# Side-chain substitutions in a nanobody against a SnoaL-like protein

The target is a SnoaL-like domain-containing protein from Microbispora, and the binder is a nanobody (VHH).

Target sequence: MDVVDRYFSAYNAHDLDALMGCYCAKPVAVGPGGPAEGRSDVASYHTAIWQAFPDVHVTVLQKVVDGEATAVTAVGTGRHTGPFPLTTGDVLQNTGRYVSVRCCWFFTVQDGLIVNQQVFYDQLELYLQLGLPLSRLGP

Starting nanobody: QWQLVESGGGLVQAGGSLRLSCTASGFKFEINIMGWYRQTAGNEREWVAFISIDGRTVYADSVKGRFTISRDNAKNTVYLQMNSLKPEDTAVYYCAAKRHGRFAFSWGQGTPVTVSS

The predicted pose of the binder on its target:
């Protein structure tokens, strides 16, 4: 069970201590909303997700490892019941809506720890699943 | 170098009020979601309130009706007015900014609030 397997296990348990144990001293995580740099930022990145979607779960579909790189395809699911700050500057409160979003992660692993990760998903698909009209997605 | 500086914390008796302030610098305040979190010893930070860039507010159920978040973009300042305080509101209160183009929050140093019974 490698560090990426431990990462998704901790993510799905919403266990911040176990999750942070997967990271090096100065990790970087990047998603559609931008970067999170350093352990404090990476922690708040994850707790913000768990806050918005208290039942969020990531189902890993495929995993490819080549040297220091690990790529994962997955589906993220959850129900939106907590506050969700949007990239538009809005804060979306408890819609009760279920989301199911296809995702890809790319990890760089060094010395058994995650030093860099990127997550890719269609942010428009997510926002539309949450019921956000296109007119509120920006200019 | 961005900075968030909280003030206004202290000791207050139950039923009392406090007003917290957080002054921001080093980023464009008016385009960021601002908020407050709080933390008790041995626990993770929990959200208290957020205010959007256009002034819309959301509150945790435990503070709704008692706390009011507001912002003054001219002063780069977000406020938390805390009324009808209870001993369970005792925590370190952290100002938070969800900065435009960043996924993580930026945090202040925290200001302690103690509510005595």

The site comprises a loop and strand from Gly33 to Glu37, a helical face from Asp41 to Gln51, and a stretch of strand and loop from Pro83 to Gln93, with Arg136 nearby. Numbering is sequential along each chain and follows no antibody scheme.

All structures and binding effects described here are computed, not measured. Each candidate is made from and compared with the reference, the best design up to that point.

## A104H

Binder Ala104, in CDR3, rests against target Asp41. If tested, A104H should come out level with the reference, so it is not kept. Histidine hydrogen-bonds to Asp41 and reaches target Ala36, Ser44 and Tyr45, but binder Phe103 loses its backbone hydrogen bond with target Pro35. These changes may cancel.

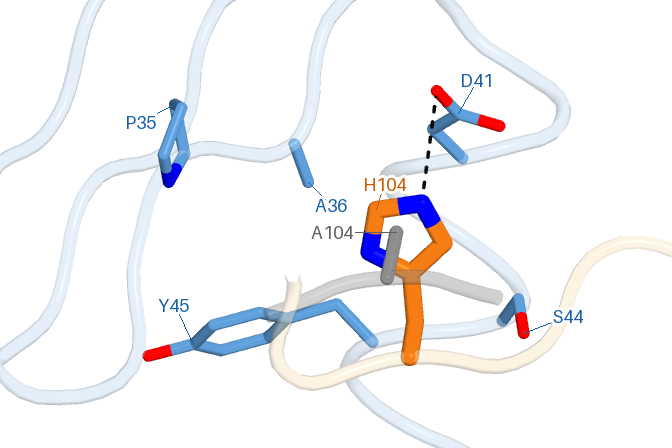
A104H beside target Pro35, Ala36, Asp41, Ser44 and Tyr45, with the old side chain gray, the new orange and target residues blue. These views use one predicted model apiece and draw its polar contacts as dashes; some don't hold up in repeat predictions, and the text doesn't count them.

## G101Q

Binder Gly101, in CDR3, grazes target Gly33, Gly34 and Pro35. G101Q is predicted to be affinity-neutral, and glycine stays. Glutamine makes the same marginal contacts, apparently gaining nothing from its length.

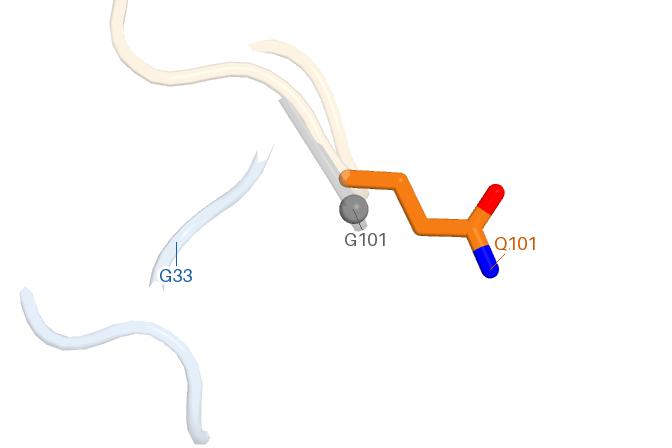
G101Q beside target Gly33.

## F50E

Binder Phe50, in CDR2, lies against target Pro83 and Val91. The computed verdict on F50E is a large loss, and it is discarded. The candidate cannot be placed reliably on the target. Glutamate probably removes hydrophobic contact and brings a charge against nonpolar side chains.

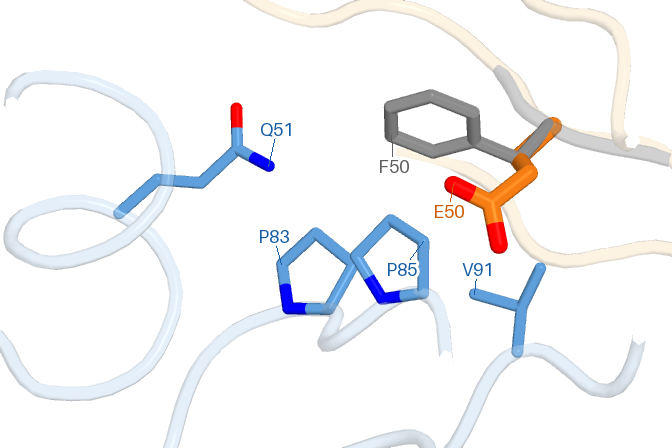
F50E overlaid on the reference pose, with target Gln51, Pro83, Pro85 and Val91.

## I33N and R102N

Binder Ile33, in CDR1, contacts target Pro85, Gly89 and Val91. Binder Arg102, in CDR3, forms a salt bridge with target Glu37 and a backbone hydrogen bond with target Gly33. With asparagine at both positions, the candidate is expected to fall behind the reference and is dropped. Its binding geometry is uncertain. Lost nonpolar contact, lost charge pairing or both could be responsible.

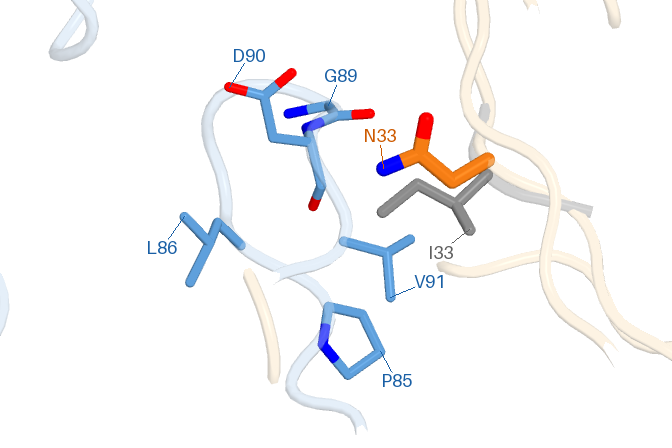
I33N overlaid on the reference pose, with target Pro85, Gly89 and Val91.

## I33A and V58A

Binder Ile33 shares target Val91 with CDR2 Val58, which also meets target Gln93. Shortening both to alanine is predicted to reduce affinity, and neither substitution is kept. No dependable pose emerges. Methyl groups may be too small to cover this patch, though the two effects cannot be separated.

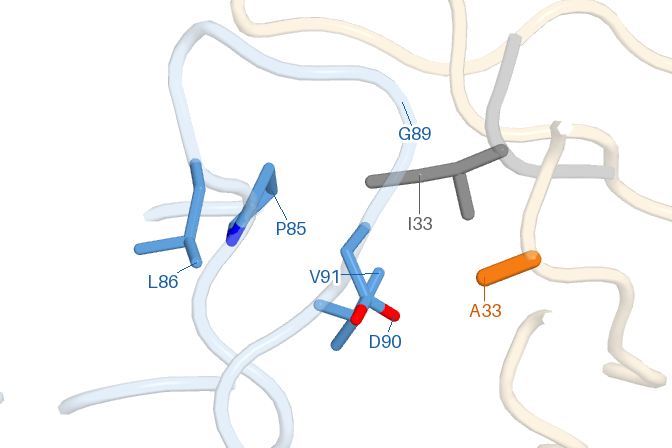
I33A near target Pro85, Gly89 and Val91.

## H100N

Binder His100, in CDR3, has no persistent target contact. The computed verdict on H100N is neutral, leaving the reference unchanged. Asparagine also finds no steady partner, which probably explains the tolerance, although binder Phe103 gains a contact with target Pro35.

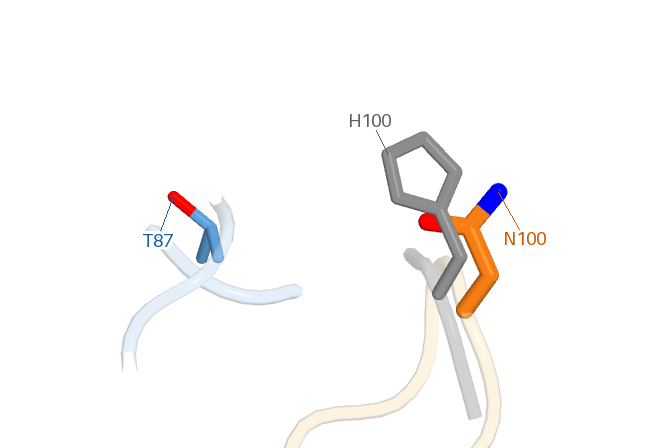
H100N near target Thr87.

## R56Y

Binder Arg56, in CDR2, forms a salt bridge with target Asp90 while lying near the like charge of target Arg136. R56Y is expected to trail the reference, so arginine stays. The candidate's placement is unresolved, but the result suggests that the salt bridge is worth more than relief from the repulsion.

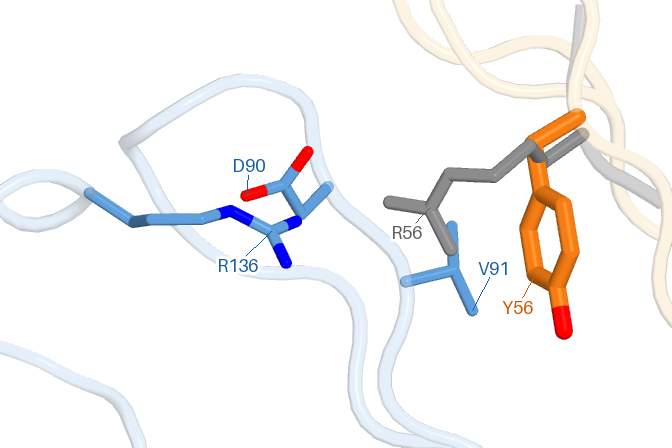
R56Y with target Asp90, Val91 and Arg136.

## G101A

G101A adds a methyl group where the binder skims target Gly33 to Pro35. The prediction classes it as affinity-neutral, and it is not adopted. Like glutamine, alanine remains at the margin of the interface and seems to be accommodated without benefit.

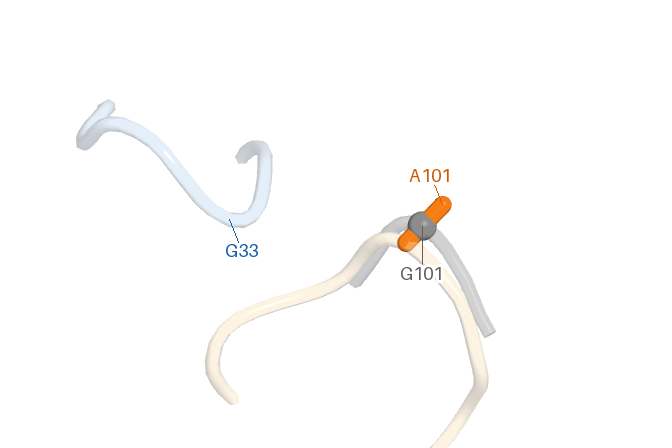
G101A beside target Gly33.

## D54G and F105W

Binder Asp54, in CDR2, sits near the like charge of target Asp90. Binder Phe105, in CDR3, contacts target Pro85 and hydrogen-bonds through its backbone to target Ser44. The computed verdict on the paired substitutions is a gain, and this candidate becomes the reference. Gly54 has no lasting target contact, while Trp105 keeps the Pro85 contact without the hydrogen bond. Relief of charge repulsion is a plausible cause, but this comparison isolates neither substitution.

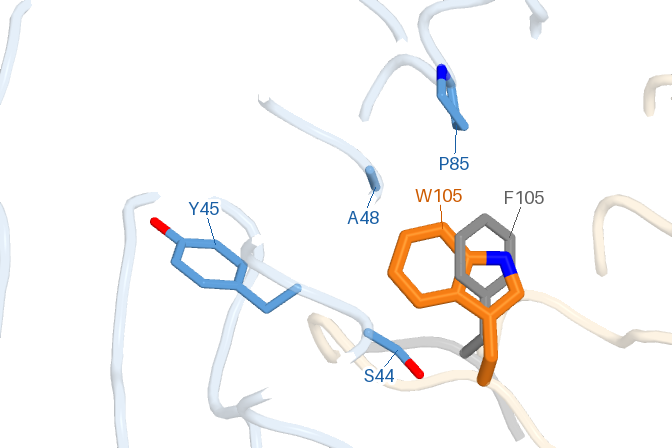
F105W with target Ser44, Tyr45, Ala48 and Pro85.

## I33K and V58T

Binder Ile33 covers target Pro85, Gly89 and Val91, and binder Val58 adjoins target Val91 and Gln93. If tested together, I33K and V58T should come out far behind the reference, so both are set aside. The complex cannot be modelled with confidence. As with the earlier pairs that replace Ile33, disruption of a nonpolar patch is likely, here perhaps aggravated by lysine's charge.

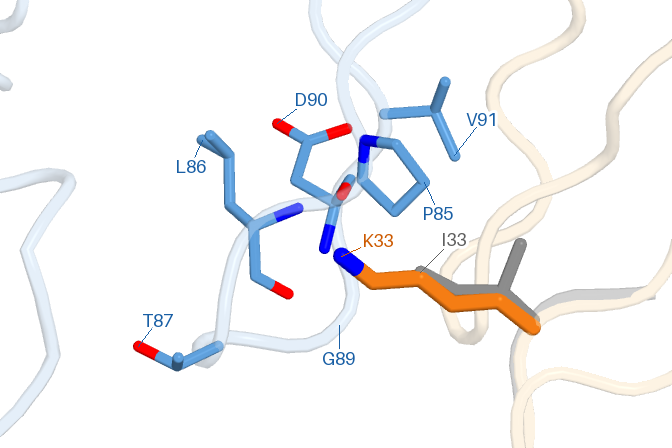
I33K overlaid on the reference pose, with target Pro85, Gly89, Asp90 and Val91.

## A104L

A104L enlarges the binder alanine that touches target Asp41. It is predicted to be strongly affinity-reducing and is rejected. Leucine still touches only Asp41, so the contacts do not explain the loss. Possibly its branched, nonpolar bulk suits the space beside a carboxylate less well than a methyl group or histidine's flat, polar ring.

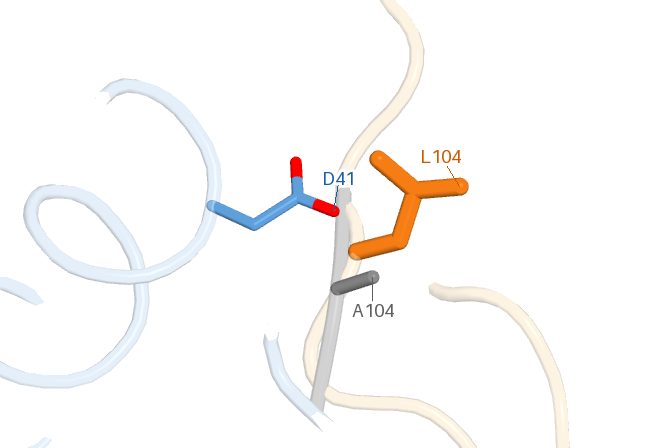
A104L beside target Asp41.

## W105F

Binder Trp105 leans on target Pro85, and W105F restores the starting residue while retaining binder Gly54. The computed verdict is neutral, and tryptophan stays. Phenylalanine only brushes target Asp41, Ser44 and Ala48. Since either ring serves, D54G probably accounts for the earlier gain.

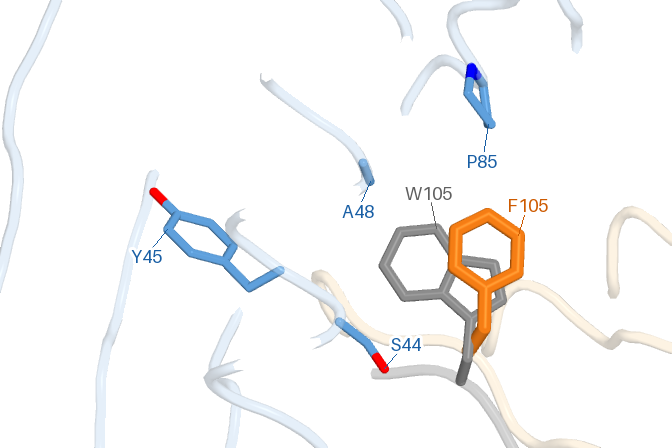
W105F with target Ser44, Tyr45, Ala48 and Pro85.

## A104H alongside Gly54 and Trp105

Histidine again replaces the alanine beside target Asp41, now in a binder carrying D54G and F105W. The candidate is expected to come out ahead and becomes the reference. His104 contacts target Ala36, Asp41, Ser44 and Tyr45. Binder Phe103 shifts its backbone hydrogen bond from target Pro35 to Gly33 and trades target Gly31 for Ala48, while binder Lys98 reaches target Pro85. The substitution was neutral before, so its benefit may depend on how the surrounding loop settles.

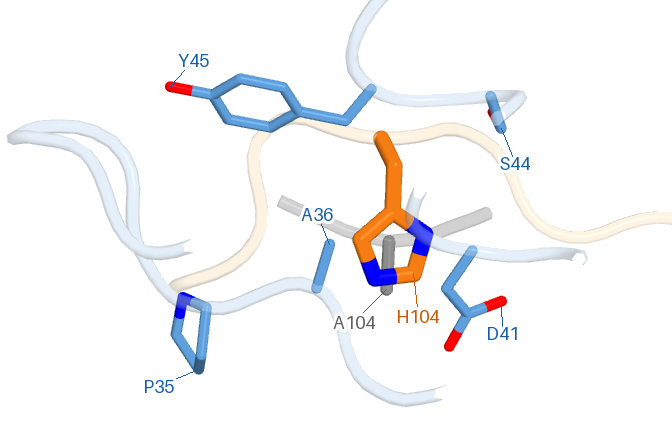
A104H with target Pro35, Ala36, Asp41, Ser44 and Tyr45.

## G101I

Binder Gly101 still lies lightly against target Gly33 to Pro35. G101I is predicted to reduce affinity sharply, and glycine is retained. Isoleucine grazes target Gly33, Gly34 and Thr87. Despite new contacts elsewhere, binder Phe103 loses target Ala48 and Ile49 and its backbone bond with Gly33. Because glutamine and alanine were tolerated, albeit in an earlier reference, isoleucine's β-branching may be what disturbs the loop.

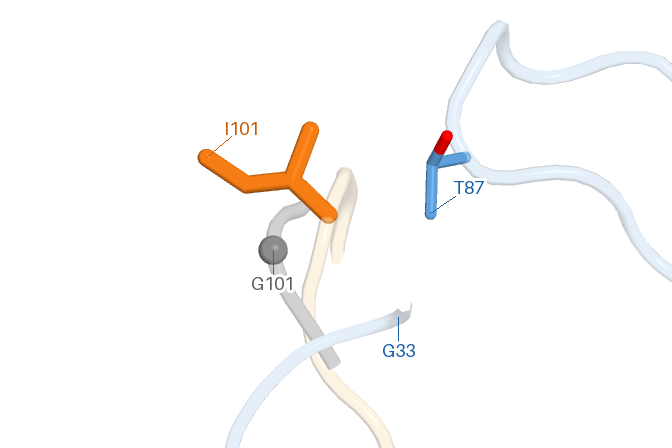
G101I with target Gly33 and Thr87.

## K98M

Binder Lys98, in CDR3, contacts target Pro85. The computed verdict on K98M is a gain, and it is carried forward. Methionine keeps that contact, and the backbone bond with target Gly33 passes from binder Phe103 to Arg102. An uncharged chain of similar length probably suits the nonpolar proline ring better.

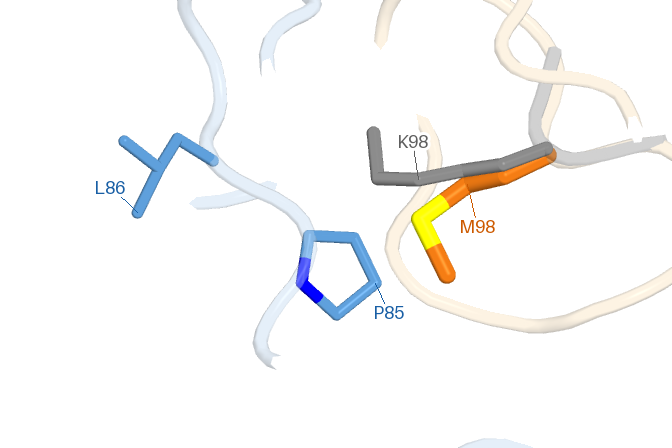
K98M with target Pro85 and Leu86.

## D54G, K98M, A104H and F105W together

The best design of the series carries these four substitutions. It is predicted to bind far better than the start, and its interface is modelled with confidence.

Final nanobody: QWQLVESGGGLVQAGGSLRLSCTASGFKFEINIMGWYRQTAGNEREWVAFISIGGRTVYADSVKGRFTISRDNAKNTVYLQMNSLKPEDTAVYYCAAMRHGRFHWSWGQGTPVTVSS

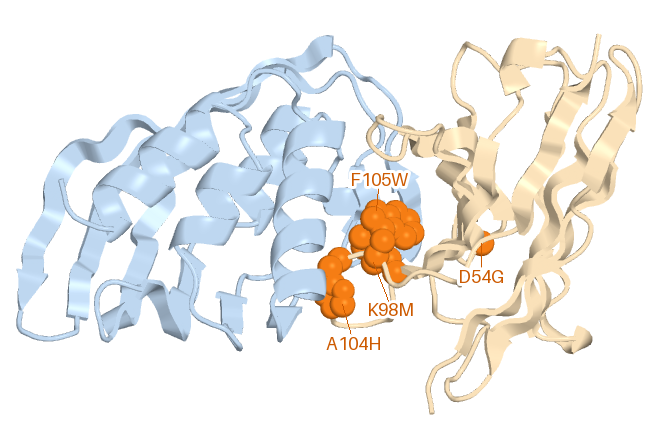
The final complex, with the target pale blue, the binder pale orange and side chains that differ from the start as orange spheres.

The predictions favor nonpolar cover over target Pro83, Pro85 and Val91, supplied by binder Ile33, Phe50 and Met98, with Val58 alongside and either phenylalanine or tryptophan at 105. The evidence for Ile33 and Val58 comes only from paired substitutions. Near target Asp90, they favor binder Arg56 and, by inference, no negative charge at 54.

Against the target helix, the preferred binder presents His104, whose advantage depends on context, and Phe103, with framework Tyr37 and Trp47 meeting target Gln51. The latter three binder residues are never varied, so their roles rest on modelled contacts alone. Binder position 100 tolerates asparagine, and 101 accepts glycine, alanine or glutamine. The predictions disfavor glutamate at 50, tyrosine at 56, isoleucine at 101, leucine at 104, and pairs of substitutions that make position 33 small, polar or charged.